Scientist: The target is Activator of Hsp90 ATPase 1 family protein from Flavobacteriaceae, possibly one domain of it. Each chain is numbered sequentially from its first residue.
Target sequence: MIPIVVKIETNASKEKIWQAITEVNQMTKWFFEKIPDFEAKVGFETSFNVKSTTRDFYHQWKVKEVMLYERISYAWNYKDIIGESLSVFEIEDVDGKSILTISCFGLESLPKNIPEFTRESCLGGWNYFANRLKEYLEK
Starting nanobody, the first working design: EVQLVESGGGLVQPGGSLRLSCVGSGRTESIFIMGWYRQAPGQEPEFLARITRSGSAEYADSVKGRFTISRDLAKSTVYLQMDYLKPEDTAVYYCNASIGFGPVIAWGQGTQVTVSS

Here is the predicted structure of the unmutated complex.
């Protein structure tokens, strides 16, 4: 299955982007506000609830890879829901600007009868958060 | 951001109909699902219906067959057509909106529906 991919181009440095995506006090300003903690350390786990229109989604994350200022990935699943995706954040310099690429793999492993897990939903959600991250970085 | 405003509530006799509207303003392009809920005094909020950006609708069993959700993407508006209204449908009706991944990002202020003879 083709991953979902969203890209952000910004003048922010790789270090500033890294801090925004790995420091919990920054993550809660553009991402999920309920994230209780985060450390860019392989094996780090966190969990938090997100209320949707008809149900709660209890997020469970586990950090899988960390390459300082370049790449972080974490597994993403939900309590009492089968399946798991992998979210990958990659930062690179291209022509004097920083590009952050967000890729989501394994969406096909999640239940197909839950509209929040459709490709349309997940692409829209990543675009929403990516736009908020870009605005956060450029203020 | 996103703001939602409900309208169309009022007093109606049992067996009557009402059509509620929920108009979105602001950054409405981010909305993936819009939904309708109701809450009577002293009760928990009750889900009624939701509709995805692509038009797929889902209904609570309590209103299936009597209520119809629809939307007009160009007007950033969602509607709830309520037919065969009963006294137990009396409540404040709220709309809400969520983005992808599911987070709700906006609630309306509510519109009162009263079904009484």
């Amino acid at each position: 299955m083709i991953p979902i991919v969203v890209k952000i181009e910004t003048n922010a440095s790789k270090e500033k982007i890294w801090q925004a995506i790995t420091e919990v006090n920054q993550m809660t300003k553009w991402f999920f506000e309920k994230i209780p903690d985060f450390e860019a350390k392989v094996g780090f786990e966190t969990s938090f609830n997100v209320k949707s229109t008809t149900r709660d989604f209890y997020h469970q994350w586990k950090v899988k890879e960390v390459m300082l200022y370049e790449r972080i990935s974490y597994a993403w699943n939900y309590k009492d829901i089968i399946g798991e995706s992998l979210s990958v954040f990659e930062i690179e310099d291209v022509d004097g600007k920083s590009i952050l690429t967000i890729s989501c793999f394994g969406l096909e492993s999640l239940p197909k009868n839950i509209p929040e897990f459709t490709r349309e939903s997940c692409l829209g959600g990543w675009n929403y958060f990516a736009n908020r991250l870009k605005e956060y970085l450029e203020k | 951001e996103v703001q939602l405003v409900e309208s169309g509530g009022g007093l109606v006799q049992p067996g009557g109909s009402l059509r509620l509207s929920c108009v979105g303003s602001g950054r409405t392009e981010s909305i993936f699902i819009m939904g309708w809920y109701r809450q009577a005094p002293g009760q928990e909020p009750e889900f009624l219906a939701r509709i995805t950006r692509s038009g797929s609708a889902e209904y609570a069993d309590s209103v299936k067959g009597r209520f119809t959700i629809s939307r007009d993407l160009a007007k950033s508006t969602v509607y709830l057509q309520m037919d065969y209204l009963k006294p137990e449908d009396t409540a404040v009706y709220y709309c809400n909106a969520s983005i992808g991944f599911g987070p709700v990002i906006a609630w309306g202020q509510g519109t009162q529906v009263t079904v009484s003879s």
No binding has been measured here; the structures and the effects of every edit are computed by a structure prediction model.

Scientist: The first variant joins two edits in CDR2 with one in CDR3: R50Y + T52N + G100T. How does it do?

Colleague: It is predicted to bind much worse, so the working design stays as it is. Before the edits, the binder's R50 rests against the target's T54, T52 just reaches P115, and G100 sits close to S121 and G125. Afterwards the model can't place any of the three new residues with confidence. One possible reason is size: threonine adds bulk where a bare glycine lies close to the target. With three edits at once, though, the blame can't be assigned.

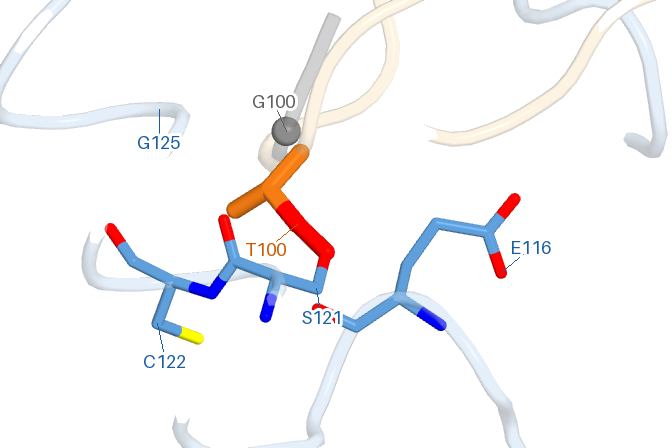
Close-up of G100T, with the old side chain in gray, the new one in orange and the target's E116, S121, C122 and G125 in blue. These views use one predicted model apiece and draw its polar contacts as dashes; the text counts only contacts that most of the models share.

Scientist: Next, F32Y in CDR1 together with F101W + G102I in CDR3. What happens?

Colleague: Predicted affinity is far lower, and none of these edits is kept. In the working design, the binder's F32 lies against the target's P115, E120 and S121. F101 is buried among F32, C122, G125, W126 and F129 of the target, and its backbone hydrogen-bonds to S121. G102 uses its own backbone to hydrogen-bond to S52. No reliable placement survives for the new residues. Larger side chains at 101 and 102 may simply not fit, but the variant doesn't separate them from F32Y.

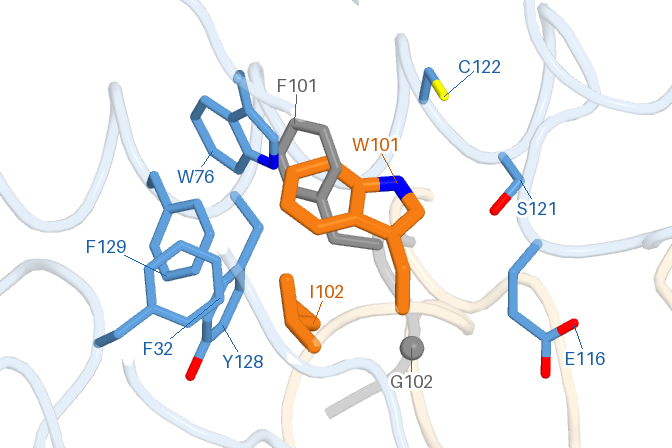
Close-up of F101W and G102I, with the target's F32, W76, E116, S121, C122, Y128 and F129.

Scientist: And F32L + R53F + S54A, one edit in CDR1 and two in CDR2?

Colleague: This variant too is predicted to bind much worse, and the working design doesn't change. The binder's F32 has the contacts I just described, while R53 and S54 only graze the target's E120. All three positions lose a dependable pose. R53F removes a positive charge near an acidic residue, which may contribute, but the edits came together and none can be singled out.

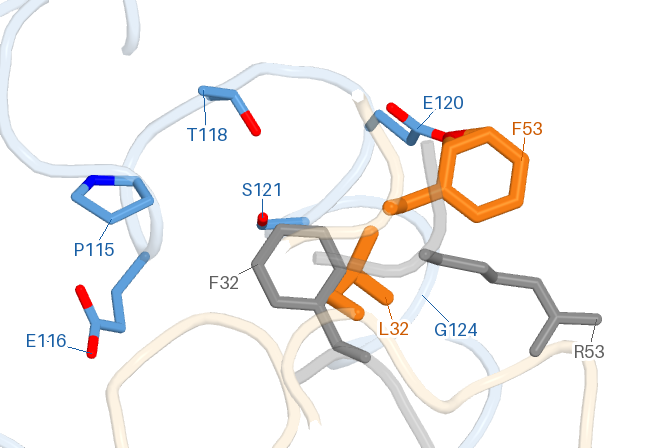
Close-up of F32L and R53F, with the target's P115, E116, T118, E120, S121 and G124.

Scientist: Take a single edit in CDR3, then: G102V.

Colleague: It is expected to reduce affinity sharply, and G102 stays. That glycine's backbone hydrogen-bonds to the target's S52, and with valine the model no longer settles on a trustworthy position. Because this edit stands alone, the loss belongs to it. The likely reason is bulk: valine brings a branched side chain to a spot where glycine has none.

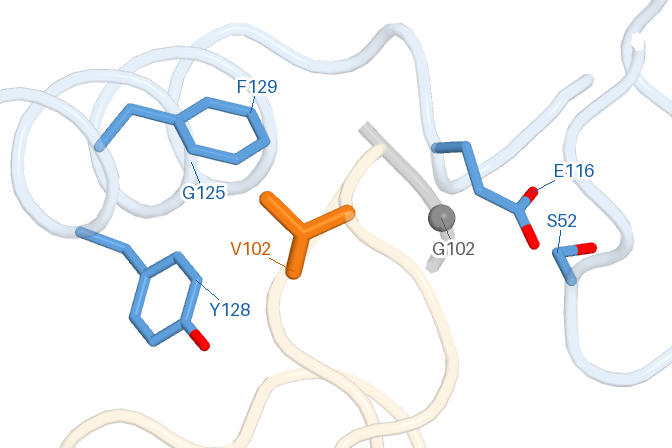
Close-up of G102V, with the target's S52, E116, G125, Y128 and F129.

Scientist: What about S30D in CDR1?

Colleague: S30D is predicted to bind better, so it joins the working design. Residue 30 lies against the target's Y128 both before and after. The differences are elsewhere: the binder's T52 now rests on P115, and N96 and S98 each hydrogen-bond to T53, while R27 loses its salt bridge with the target's E135. The contacts of residue 30 itself don't explain the gain.

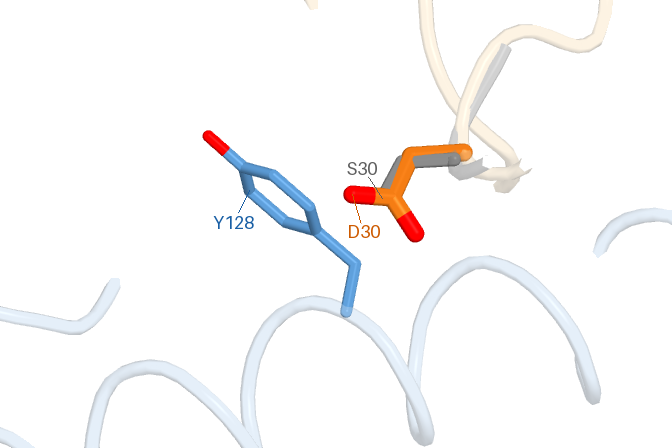
Close-up of S30D, with the target's Y128.

Scientist: With D30 in place, the next edit is V104I in CDR3.

Colleague: Predicted affinity is higher again, and I104 is carried forward beside D30. Valine touches the target's S52 and shares a backbone-to-backbone hydrogen bond with K51. Isoleucine keeps that bond and also reaches the side chains of K51 and T53. Being slightly larger but just as greasy, it probably covers more of this strand and the loop beside it. The binder's R50 also gains a hydrogen bond to T54.

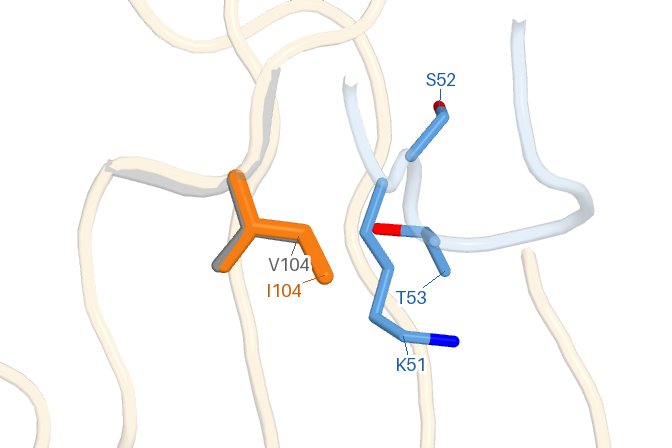
Close-up of V104I, with the target's K51, S52 and T53.

Scientist: Now G100F in CDR3, by itself.

Colleague: It is predicted to bind far worse, and the working design keeps G100. The glycine sits close to the target's S121, G124 and G125 without pressing on them. Once phenylalanine replaces it, the pose is no longer reliable. A large ring probably has no room so near the target's helix.

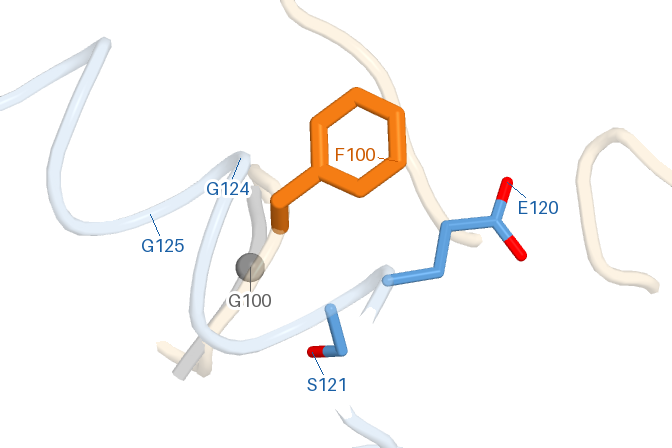
Close-up of G100F, with the target's E120, S121, G124 and G125.

Scientist: The same position comes up with two others in CDR3: A97H + G100H + I104N.

Colleague: A large drop in affinity is expected, and all three edits are left out. The binder's A97 only skims the target's T53, G100 is where we left it, and I104 covers K51, S52 and T53. The model loses confidence in all three placements. I104N swaps a greasy side chain for a polar one, which may cost contact there, but the variant can't tell that effect from those of the two histidines.

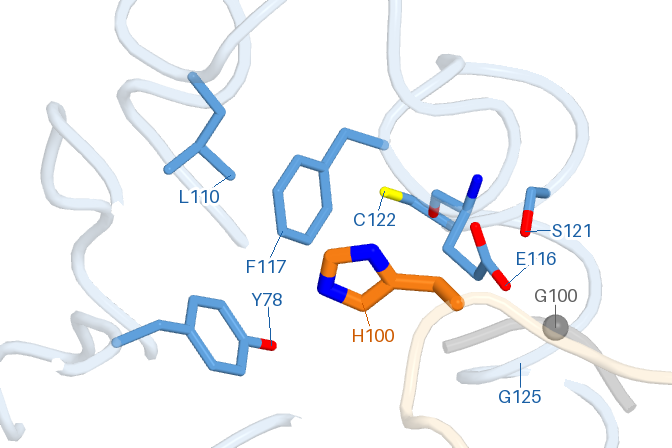
Close-up of G100H, with the target's Y78, L110, E116, F117, S121, C122 and G125.

Scientist: How about glutamine at that position, as the lone edit G100Q?

Colleague: Predicted affinity is much lower, so G100 stays. The starting contacts are the same close approach to the target's S121, G124 and G125, and again no firm pose remains. Glutamine is polar and phenylalanine is not, yet both fail in the predictions, so size looks a likelier problem than polarity.

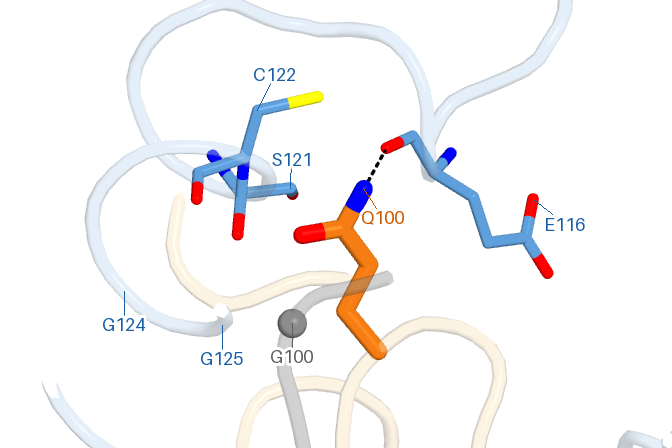
Close-up of G100Q, with the target's E116, S121, C122, G124 and G125.

Scientist: Moving along CDR3, what does S98E do?

Colleague: Essentially nothing to predicted affinity, and the working design keeps S98. Serine's side chain hydrogen-bonds to T53 of the target. Glutamate keeps that link and adds contact with S52 and E116, but it brings a negative charge close to E116, which is also negative. Elsewhere, the binder's R50 gains a salt bridge with E116, while I33 loses its contacts with T53 and E116, and E58 loses its salt bridge with the target's R55. The gains and losses may roughly cancel.

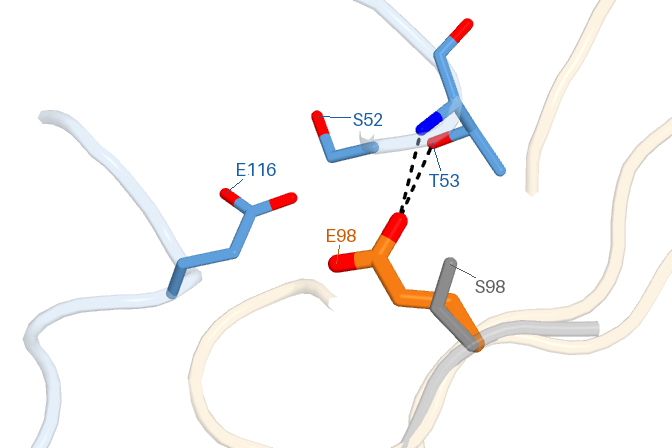
Close-up of S98E, with the target's S52, T53 and E116.

Scientist: And M34T in CDR1?

Colleague: No real change is predicted, so M34 stays. Methionine and threonine alike come only marginally near the target's T53. The binder's R50 loses its hydrogen bond to T54 and N96 loses its contact with T53, without a visible penalty. Residue 34 probably matters little because it has so little contact with the target.

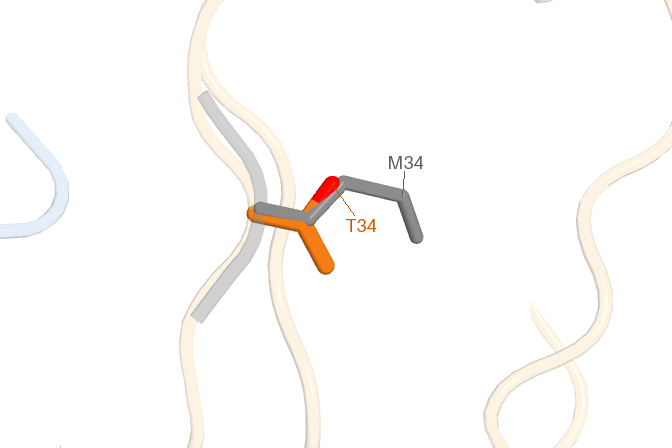
Close-up of M34T, where no target residue is close enough to be drawn.

Scientist: Then a three-part variant, F32N + I33L in CDR1 with S98T in CDR3.

Colleague: It is predicted to bind better, and all three edits enter the working design. At 32, phenylalanine's contact with the target's P115, E120 and S121 gives way to asparagine touching E120 and S121, with a hydrogen bond to S121. At 33, leucine rests on P115 and E116, where isoleucine touched T53 and E116. T98 loses serine's hydrogen bonds to T53 and makes only light contact. Around them, the binder's D30 reaches G124 and N127, and R27 reaches N131. Asparagine's polarity may suit S121, but no single edit can claim the gain.

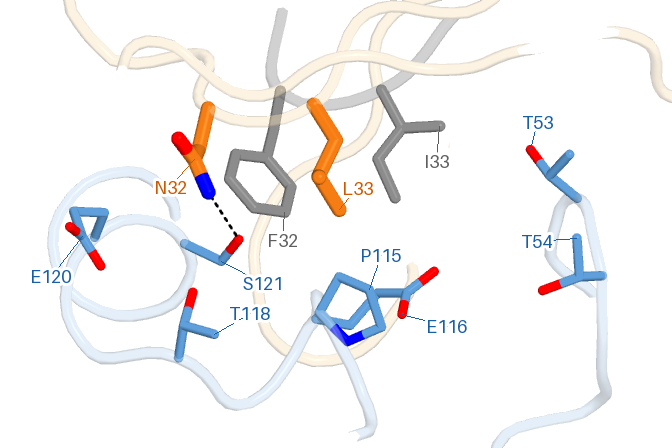
Close-up of F32N and I33L, with the target's T53, T54, P115, E116, T118, E120 and S121.

Scientist: With T98 now in the working design, what does T98N do?

Colleague: It is predicted to bind far worse, so T98 remains. Oddly, the contacts look richer: threonine only brushes the target's S52, T53 and E116, whereas asparagine is modelled hydrogen-bonding to all three. Nothing in those contacts explains the loss.

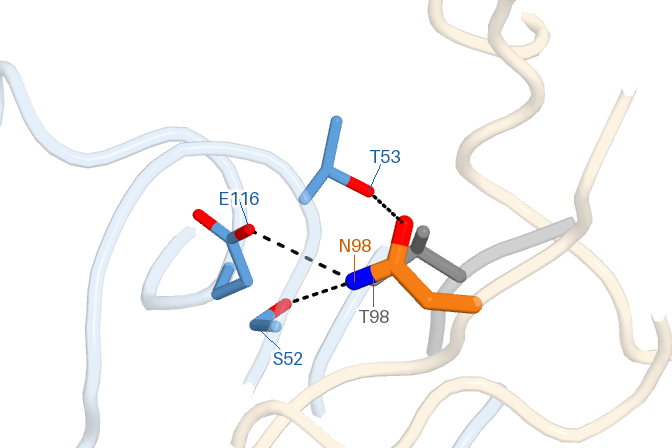
Close-up of T98N, with the target's S52, T53 and E116.

Scientist: Back to position 100, with G100R alone.

Colleague: Affinity is expected to fall steeply, and the glycine stays. In the current working design, G100 shares a backbone-to-backbone hydrogen bond with the target's S121. With arginine, the model offers no dependable placement. A long side chain probably can't be fitted while the backbone stays that close, and its positive charge doesn't rescue it.

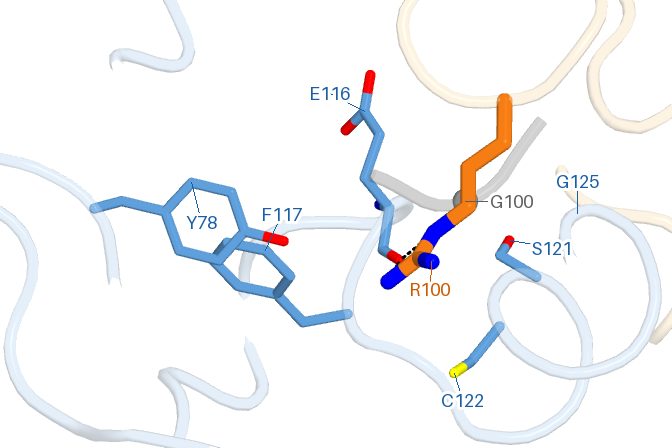
Close-up of G100R, with the target's Y78, E116, F117, S121, C122 and G125.

Scientist: And R50K + I99L + G100L, one edit in CDR2 and two in CDR3?

Colleague: This one is predicted to bind much worse, and the working design stands. Before the edits, the binder's R50 lies on P115 and forms a salt bridge with E116, I99 covers G125, Y128 and F129, and G100 holds its backbone bond to S121. All three lose a confident position. R50K and I99L are mild swaps, and G100 has tolerated no single replacement, so G100L is the likeliest culprit, though this variant doesn't isolate it.

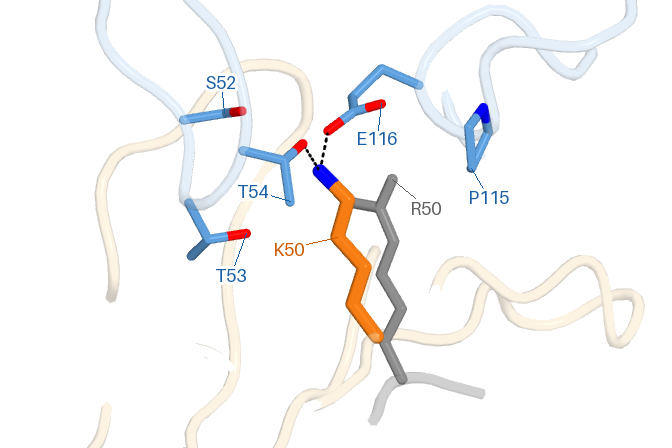
Close-up of R50K, with the target's S52, T53, T54, P115 and E116.

Scientist: Where does that leave the best design?

Colleague: It is the working design from the F32N + I33L + S98T variant, which also carries S30D and V104I. It is predicted to bind far better than the starting nanobody, and its modelled interface is confident.
Final design: EVQLVESGGGLVQPGGSLRLSCVGSGRTEDINLMGWYRQAPGQEPEFLARITRSGSAEYADSVKGRFTISRDLAKSTVYLQMDYLKPEDTAVYYCNATIGFGPIIAWGQGTQVTVSS

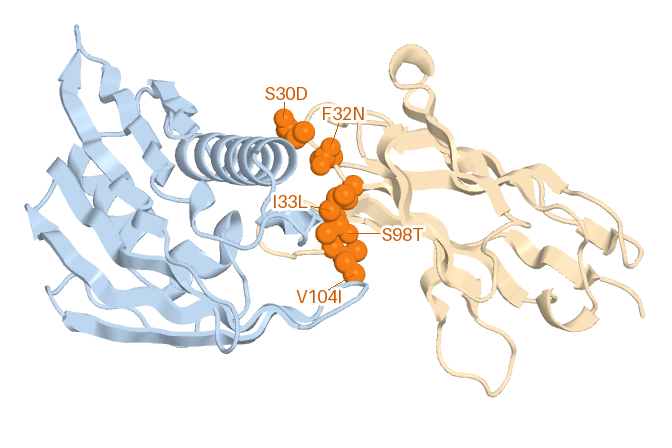
The whole final complex, with the target in pale blue, the binder in pale orange and the side chains that differ from the start as orange spheres.

Scientist: So what does this target want from a binder?

Colleague: Above all, the predictions favor a CDR3 that comes in close. They favor glycine at 100, beside the target's S121: phenylalanine, glutamine and arginine each fail there alone, and threonine, histidine and leucine fail in company. They favor glycine at 102 too, where its backbone bonds to S52; valine fails alone, and isoleucine fails within a group.

Between those glycines, F101 fills a largely greasy pocket formed by the target's F32, W76, C122, G125 and W126. An aromatic side chain suits it, though tryptophan was tried only alongside other edits, so its own effect is unknown. At 104, a greasy, branched side chain is favored, with isoleucine ahead of valine. I99 and I105 add greasy contact with Y128.

Scientist: And outside CDR3?

Colleague: Aspartate is favored over serine at 30. N32 and L33 belong to a successful set, but their separate worth is unknown. R50 offers a positive charge to the target's E116; its replacements were tested only in groups, so keeping it is a sensible inference, not a proven need. Position 34 seems tolerant.

Scientist: What should a designer avoid?

Colleague: Side chains at 100 or 102, first of all. Be wary as well of counting hydrogen bonds: at 98, serine and glutamate come out about equal and threonine sits in the best design, yet asparagine, with more hydrogen bonds than threonine, is predicted to be far worse.